Fitting a small helical binder to a HEAT repeat protein: a worked example

The target is a HEAT repeat domain-containing protein from the bacterial family Mesoaciditogaceae, possibly one domain of it. The partner is an 85-residue minibinder.

Target sequence: MEEREKIVKRIVEEKGESAIPILIELLFDNDPQTAEIASDALIELDSCDQLVKRLDKEIRSAERTLGIFYIADIIGEKKCKGAFENLKKLLDFVQDEREALIIHGALLKFGFKESEKYLLYELENDPYMEELVMDVAIELSSSNNPEVIKALSKKAEEHPELVDVIQIMCEREPSLFELLPENIREKIE
Starting binder sequence: SFPPNSPEGRLERLLERRYFRAMGLEPPSDEDEEYSDLVDEFLDSPEFQEALESLGPGSFSQLLAMSRRFVARKRAERGDDDDDD

Structure prediction before any mutation:
């Protein structure tokens, strides 16, 4: 276990929920490993109220930092109550396609249909896409919408690696397996 | 394709972590077992426990520095050389 991870784990063991404010500050650290380790710890803690409060503060400041996208990621994973409207406001802060994927992916975990449409459009229209097709598929993977798995199945004809995403979707929601074309079904079974 | 500490590189790392999480996979890791054991010794030390009593802003950076100094001292006391391997 990496040294930063060991230190964070011990802080959480000793301080419990009292560690949350320090961990939130680490999301804004210049070292990416530090921010990533703090993010993992915050996912496992009862951190939603404090993360939602911090997100509101960052939006009000109008200063754009990468820490905001770590907060959005965690909020999406935990489906933090009260975060939805501020997550939508983060779309106004997006300056990069990767930021867009993170925010739309988080919004889709809340069931936001406009983000599903955005991600489907990106999957189907490849404007930048050799590098990001798997990332778009991963963000879509939280959806049980039949249109999503059908679009993924069609795209997998050009991008066989997407079969792995289709498989995890079917493991979570077995009824989706019945929607797969035969050539995709064979690769999973 | 981006420097790891650049804004773009950090976003790529975040998307990669979202991939591993969605797939139920563990990211790759390297581990020096001797170094790891010395970090565990620091975490059990009175120095670590005392620092936890005043945990606040900047404490993580301080604790990391303390850990690294502790490990360096212990390796020097053992006379260990990385060339033993």
């Amino acid at each position: 276990m990496e040294e930063r991870e060991k230190i964070v784990k011990r802080i959480v063991e000793e301080k419990g929920e009292s560690a949350i404010p320090i961990l939130i500050e680490l999301l804004f650290d210049n070292d990416p490993q530090t921010a990533e380790i703090a993010s993992d710890a915050l996912i496992e803690l009862d951190s939603c109220d404090q993360l939602v409060k911090r997100l509101d503060k960052e939006i009000r400041s109008a200063e754009r930092t990468l820490g905001i996208f770590y907060i959005a990621d965690i909020i999406g994973e935990k489906k933090c109550k009260g975060a939805f409207e501020n997550l939508k406001k983060l779309l106004d802060f997006v300056q990069d396609e990767r930021e867009a994927l993170i925010i739309h992916g988080a919004l889709l975990k809340f069931g936001f249909k406009e983000s599903e449409k955005y991600l489907l459009y990106e999957l189907e229209n490849d404007p930048y896409m050799e590098e990001l097709v798997m990332d778009v598929a991963i963000e879509l993977s939280s959806s049980n919408n039949p249109e999503v798995i059908k679009a993924l199945s069609k795209k997998a004809e050009e991008h066989p690696e997407l079969v792995d995403v289709i498989q995890i979707m079917c493991e979570r929601e077995p009824s989706l397996f019945e929607l797969l074309p035969e050539n995709i079904r064979e690769k999973i079974e | 394709s981006f420097p790891p500490n650049s804004p773009e590189g950090r976003l790529e790392r975040l998307l990669e972590r979202r991939y591993f999480r969605a797939m139920g996979l563990e990211p790759p890791s390297d581990e020096d077992e001797e170094y790891s054991d010395l970090v565990d010794e620091f975490l059990d030390s009175p120095e670590f426990q005392e620092a936890l009593e005043s945990l606040g802003p900047g404490s993580f950076s301080q604790l990391l520095a303390m850990s690294r100094r502790f490990v360096a001292r212990k390796r020097a006391e053992r006379g260990d050389d990385d060339d033993d391997d």

Every structure and every ranking below comes from computation, and no experiment stands behind them.

HEAT repeats are pairs of helices stacked side by side, and the binder lies across several of them. Two kinds of surface matter. One is charged: target residues E36, D40, D73, E77 and E139 face a row of arginines on binder helix 1 (R13, R17, R18, R21), while target K6 and R10 face binder D40 and D44 on helix 2. The other is greasy: target I7, V8, I11, I22 and L26 receive binder L52, L55, F60, L63 and L64, and target L66, F69, Y70, I102, M134 and I138 receive binder L11, L14, L15, Y19 and A22. At the edges, binder F2 lies on target R98, and binder R68 pairs with target E3.

Each variant below is compared with the parent, the best design so far. A variant that ranks higher becomes the next parent; otherwise the parent stays. The first parent is the starting design.

1. The first variant carries one substitution, R68Y, near the end of helix 4. It is inferior to the parent by the score, so the parent stays. In the parent, R68 lies against target E3 and forms a salt bridge with it, despite having the like-charged R4 close by. Y68 makes no lasting contact with the target, and neighboring L64 loses its contact with I7. A likely reason is charge: tyrosine is neutral and cannot pair with an acid as arginine does.

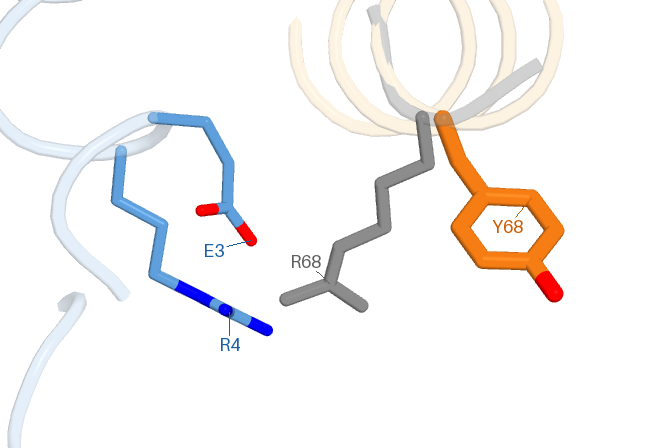
Binder R68Y beside target E3 and R4, with the old side chain in gray, the new one in orange and the target's residues in blue. Only one of the repeated predictions is pictured each time, with dashes for its possible hydrogen bonds; the discussion ignores those that don't recur across predictions.

2. The next variant combines R18N, in the middle of helix 1, with F60W on helix 4. It ranks level with the parent, which is kept. R18 forms salt bridges with target D73 and E139; N18 replaces them with hydrogen bonds to the same two acids. W60 keeps every neighbor F60 has: R4, I7, V8, L26 and T34. The level result may reflect how well both new side chains preserve the old partners, one by polarity and the other by aromatic bulk, but the pair cannot be separated here.

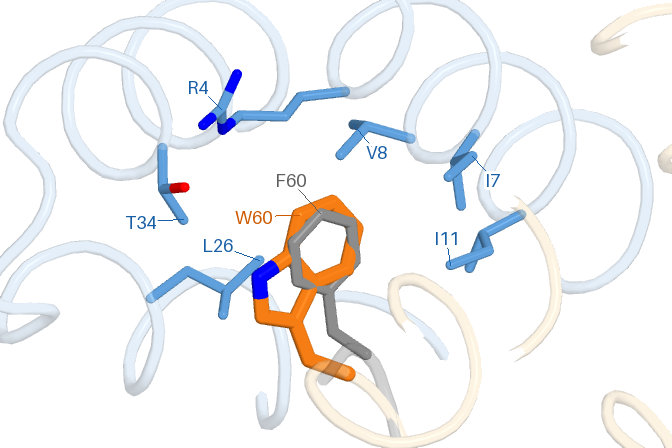
Binder F60W among target R4, I7, V8, I11, L26 and T34.

3. Here P57N, in the loop before helix 4, is paired with L63M on helix 4. The score barely distinguishes this variant from the parent, and the parent carries on. P57 only grazes target I22, and N57 does much the same, reaching E25 as well. M63 rests on I7 and I11 just as L63 does. Methionine is also hydrophobic and similar in size, which probably explains why that contact survives.

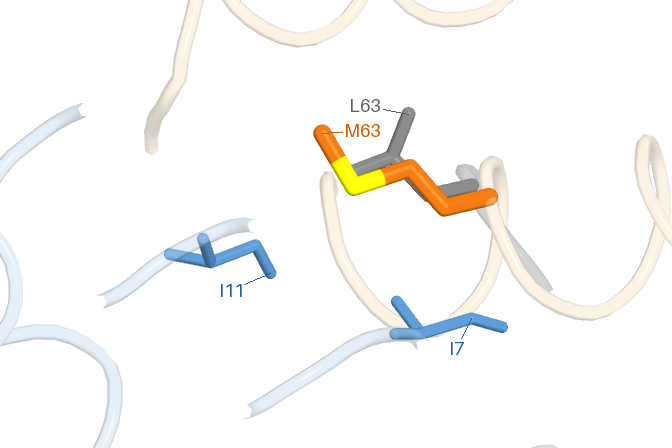
Binder L63M against target I7 and I11.

4. This variant has the single substitution Y19M, on helix 1. It ranks lower, and the parent is unchanged. Both Y19 and M19 lie against target M134 and I138, and L15 even gains a contact with L101. The contact list therefore shows no loss that accounts for the result. One possibility is that the aromatic ring covers this patch better than a flexible methionine chain.

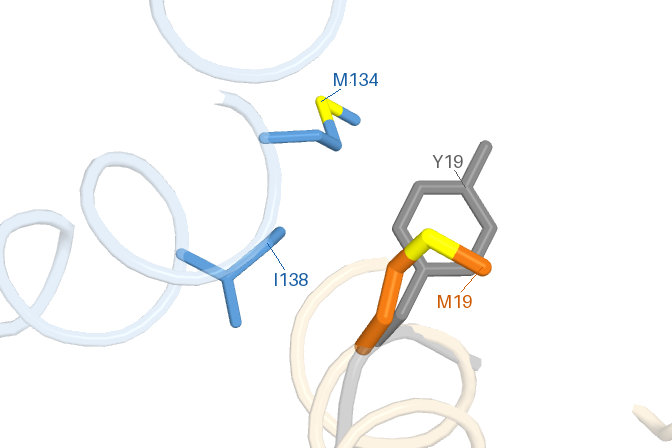
Binder Y19M against target M134 and I138.

5. R21K on helix 1 now comes together with R68N on helix 4. The variant is expected to reduce affinity, so the parent remains. R21 bridges target D73 and E77 and rests on E77; K21 gives up both acids and pairs with D40 instead. At the other end of the interface, N68 only brushes E3, where R68 has a salt bridge. Fewer charge pairs with the target's acids plausibly explain the drop, though the share of each substitution is unknown.

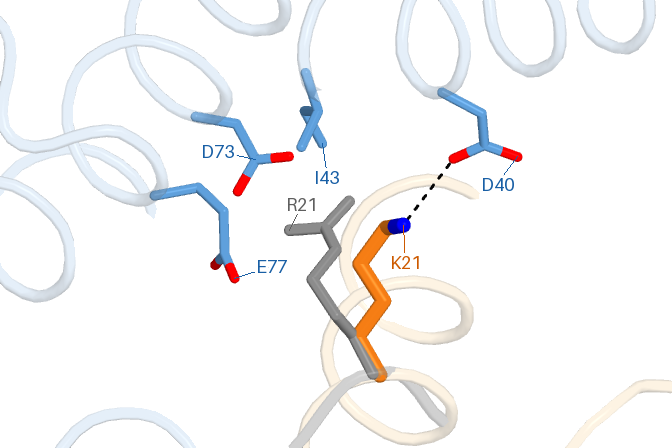
Binder R21K near target D40, I43, D73 and E77.

6. The substitution is R13Q, toward the start of helix 1. By the score this variant is inferior, and the parent holds its place. R13 lies on target P32 and forms a salt bridge with E36. Q13 still covers P32 but has lost the bridge, and L14 lets go of D73. Glutamine is polar but uncharged, so the missing charge pair is the likeliest cause.

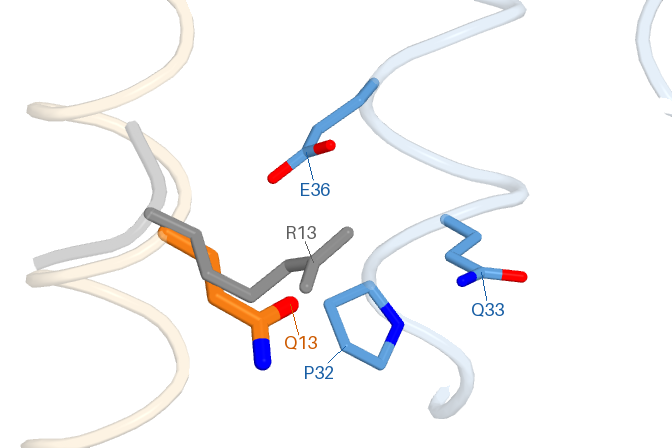
Binder R13Q beside target P32, Q33 and E36.

7. Two substitutions come together: F2L in the first loop and L43Q on helix 2. The variant ranks below the parent, which is retained. F2 lies on target R98, and the smaller L2 hardly reaches it. L43 rests on K6, I7 and R10, whereas Q43 keeps only K6, although the backbone hydrogen bond at this position to R10 persists. Nearby, D44 loses its salt bridge with R10. Putting a polar side chain where a hydrophobic one met I7 is a plausible part of the problem, but F2L may contribute too.

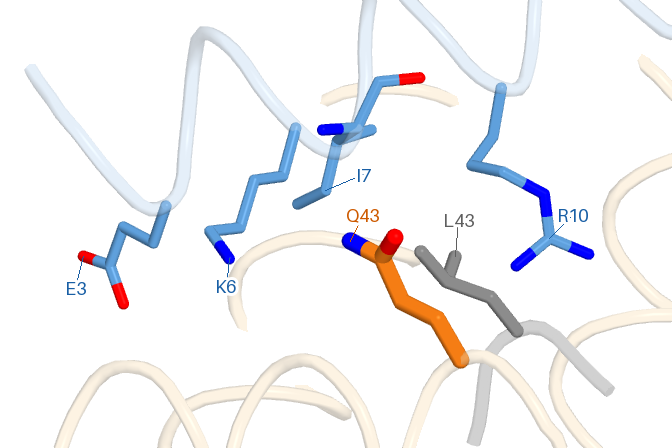
Binder L43Q near target E3, K6, I7 and R10.

8. This variant joins P7V, at the start of helix 1, to L55P, in the loop after helix 3. It is predicted to bind less tightly, and the parent stays. Position 7 touches the target only lightly in either form. L55, by contrast, lies on K15 and I22, and P55 has no lasting contact at all. The loss of that hydrophobic contact fits the lower rank, without proving that P7V is harmless.

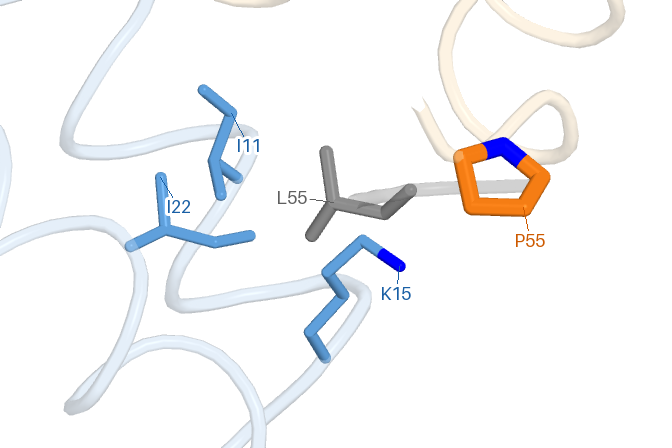
Binder L55P beside target I11, K15 and I22.

9. F2E and P3D, neighbors in the first loop, are made together. The variant ranks lower than the parent, which goes forward again. F2 rests on target R98, while E2 has no steady contact with the target despite its opposite charge. Position 3 makes no steady contact before or after, and N5 gains one with P32. The simplest inference is that losing the aromatic contact with R98 costs more than the new one returns.

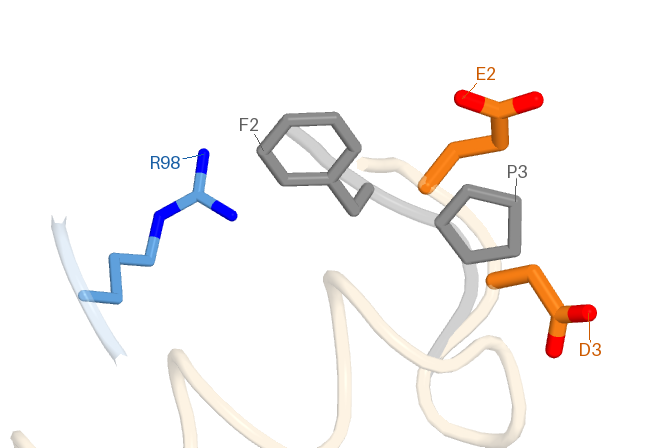
Binder F2E and P3D near target R98.

10. Position 18 on helix 1 returns, this time with R18K alone. The variant ranks higher, and it becomes the new parent. K18 keeps R18's contact with target D73 and its salt bridges with D73 and E139, though it also sits near the like-charged K109. R10 gains a contact with N30, while L14, M23 and R68 each lose one. Retaining the positive charge explains why the pairing persists, but the contacts do not explain why lysine is better than arginine.

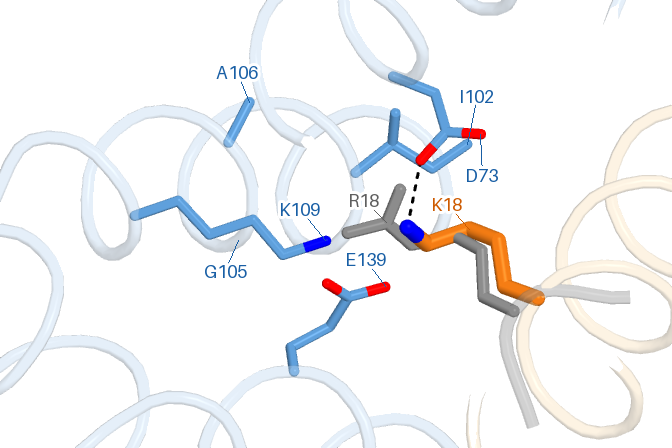
Binder R18K among target D73, I102, G105, A106, K109 and E139.

11. R13I on helix 1 is combined with L64F on helix 4. This variant is far inferior by the score, and the parent with K18 is kept. I13 still lies against target P32 and E36, but the salt bridge R13 makes with E36 is gone. F64 touches the same residues as L64: E3, R4 and I7. An uncharged side chain facing an acid is a reasonable suspect, though the larger ring at position 64 may also strain the fit.

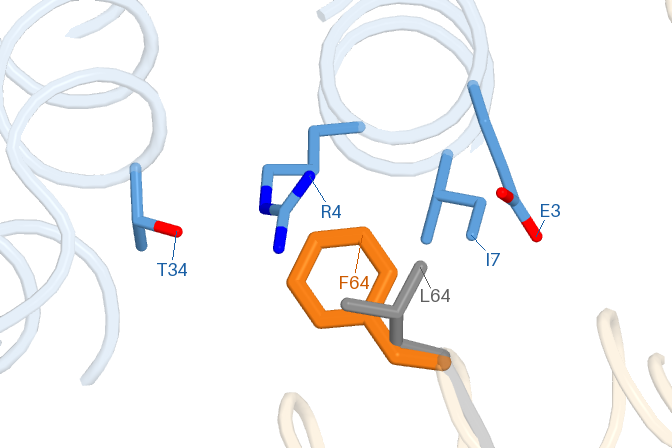
Binder L64F beside target E3, R4, I7 and T34.

12. The substitutions are L52W, on helix 3, and R68I, on helix 4. The variant ranks far lower, leaving the parent as it was. W52 touches more of the target than L52, adding R10 and K15 to I11 and E14, yet the backbone hydrogen bond to K15 disappears and L63 loses I11. I68 has no steady contact, so the salt bridge with E3 is lost as well. Tryptophan's bulk may disturb the surrounding fit, but the two changes cannot be told apart.

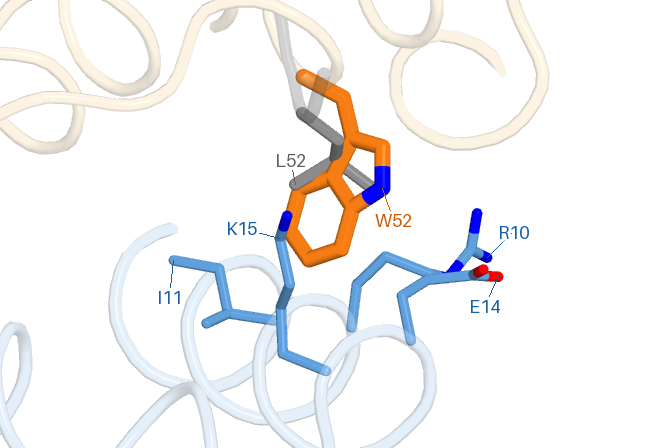
Binder L52W near target R10, I11, E14 and K15.

13. A22V on helix 1 is made together with S45T, in the loop after helix 2. The variant is superior to the parent by the score and takes its place. A22 and V22 both lie against target I138, and position 45 has no steady contact in either form. Elsewhere, R17 gains a salt bridge with E36, D40 a contact with K6, and R68 one with E3. Valine offers more hydrophobic surface to I138, which may help, but the role of S45T remains open.

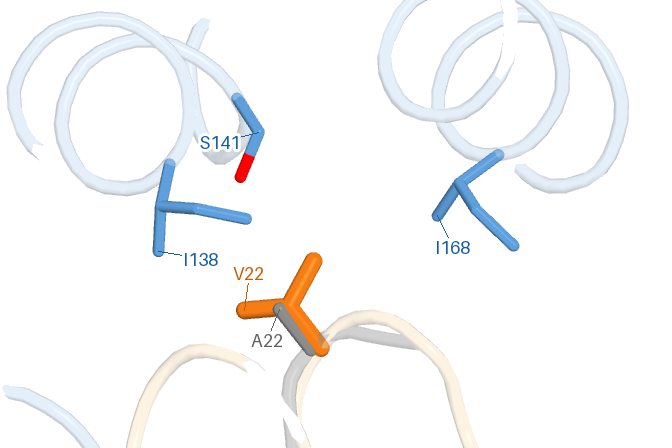
Binder A22V near target I138, S141 and I168.

14. L14I, on helix 1, joins S29N, in the loop before helix 2. The variant ranks above the parent and is carried forward. I14 keeps target Y70 and I102 but gives up F69. N29 rests on E2, where S29 has no steady contact, and nearby E31 gains one with E3. The gain may come from the larger polar side chain at position 29, but these contacts cannot settle which substitution matters.

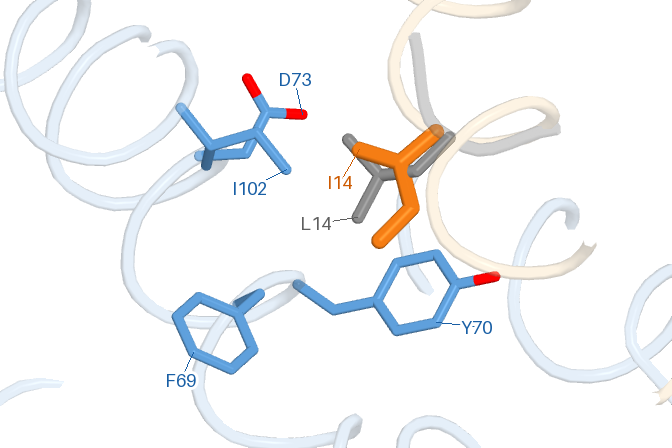
Binder L14I among target F69, Y70, D73 and I102.

15. This variant has F20Y on helix 1 and G56E in the loop before helix 4. Its rank is practically that of the parent, and the parent is retained. Position 20 has no steady contact with the target in either form, and position 56 only skims I22. Small shifts nearby go both ways: P57 gains I22 and F60 gains I11, while L55 loses K15 and L64 loses I7. Changes this far from the main contacts would be expected to matter little.

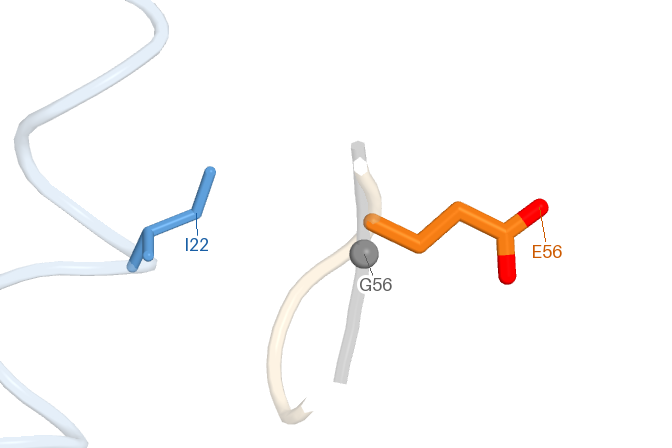
Binder G56E beside target I22.

16. P57N returns, now by itself. The variant is expected to reduce affinity, and the parent stands. N57 itself grazes I22, so the local change is small. Farther away, V39 loses K6 and L43 loses both I7 and R10, while L52 gains R10 and Q49 a hydrogen bond to it. The contacts do not show why a loop substitution would have these distant effects, and the same substitution made little difference alongside L63M in an earlier parent.

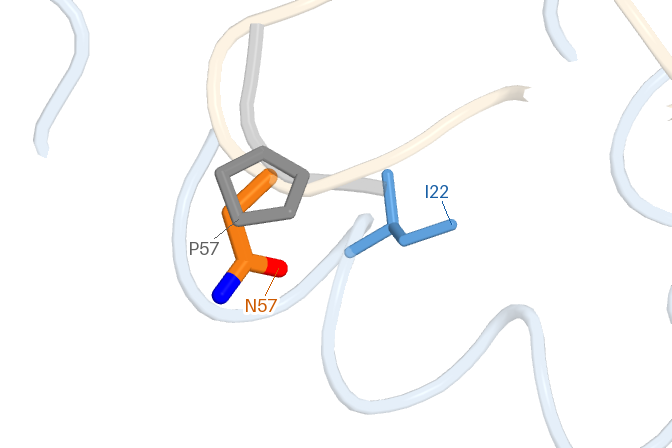
Binder P57N beside target I22.

17. R10N on helix 1 is paired with Y35E on helix 2. By the score the variant is inferior, and the parent is kept. The side chain of R10 hydrogen-bonds to the backbone of target D29 and N30 and lies on P32 and L66; N10 retains only L66. Y35 hydrogen-bonds to E3, whereas E35 places a second negative charge beside it. The shorter reach at position 10 and the repulsion at position 35 both fit the result, in unknown proportion.

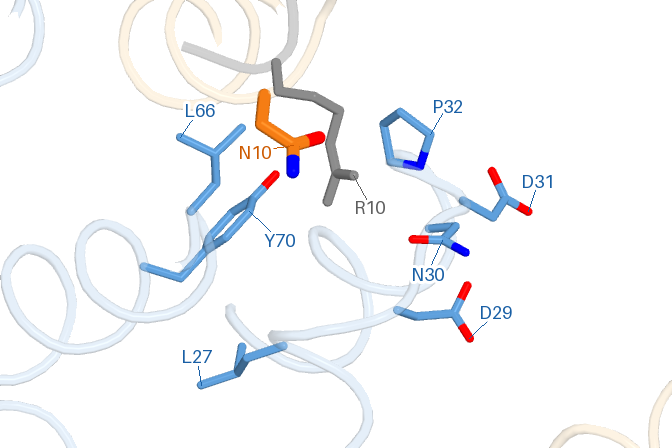
Binder R10N near target L27, D29, N30, D31, P32, L66 and Y70.

18. The substitution is D80L, in the tail after helix 4. The variant ranks about even with the parent, which is unchanged. Neither D80 nor L80 makes a steady contact with the target. With no partner to gain or lose, a neutral outcome is unsurprising.

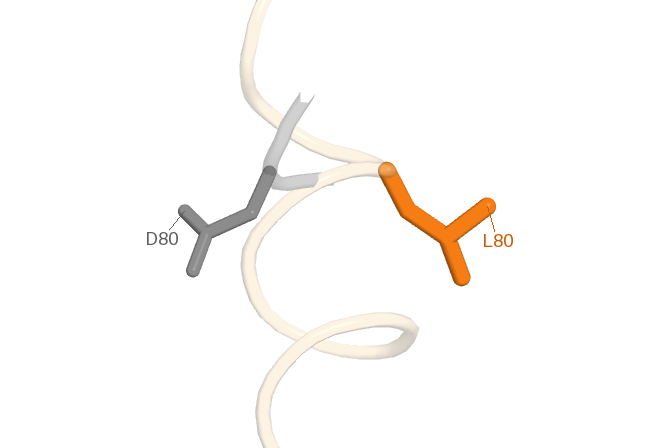
Binder D80L, with the old binder laid onto the new pose and no target residue close enough to be drawn.

The overall best is therefore the parent from variant 14, which carries L14I, R18K, A22V, S29N and S45T.

Final binder sequence: SFPPNSPEGRLERILERKYFRVMGLEPPNDEDEEYSDLVDEFLDTPEFQEALESLGPGSFSQLLAMSRRFVARKRAERGDDDDDD

It ranks far above the starting design, and its interface is predicted with confidence, though whether it binds in reality is unknown.

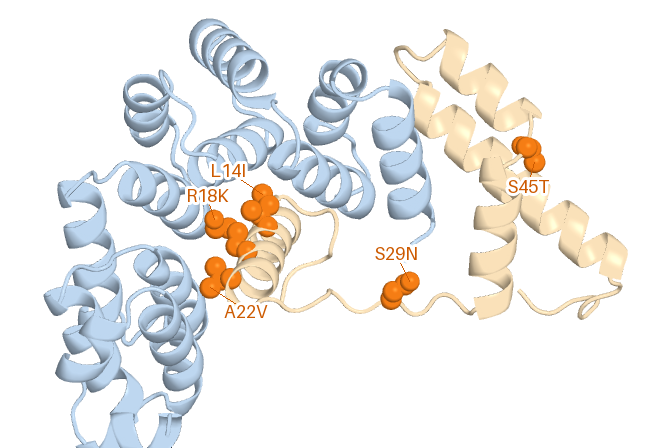
The whole final complex, with the target in pale blue, the binder in pale orange and the side chains that differ from the start as orange spheres.

What this target wants from a binder, as far as the predictions go, is first a positively charged face on helix 1. Position 13 favors arginine, to pair with E36: glutamine alone ranks lower, and isoleucine does far worse in a paired variant. Position 18 favors lysine over arginine for D73 and E139, while position 21 appears to favor arginine for D73 and E77. Arginine at position 10 probably helps by reaching the backbone of D29 and N30. At the far end, position 68 favors arginine opposite E3; tyrosine alone ranks lower, and asparagine and isoleucine appear only in paired variants that also do.

Second, it wants hydrophobic side chains that fit. Tyrosine is favored at position 19 against M134 and I138, and valine at 22 appears to suit I138. Leucines at 43, 52 and 55 seem worth keeping, as does phenylalanine at position 2 over R98. Position 63 tolerates methionine and position 60 tolerates tryptophan, each in a paired variant that ranks level.

What the predictions advise against is removing a charge that faces an acid, placing an acid beside E3, or assuming that a bigger side chain with more contacts is better. Positions that scarcely meet the target, such as 20, 56 and 80, offer little to gain, yet P57N shows that even a light-contact loop position can matter, depending on the parent around it.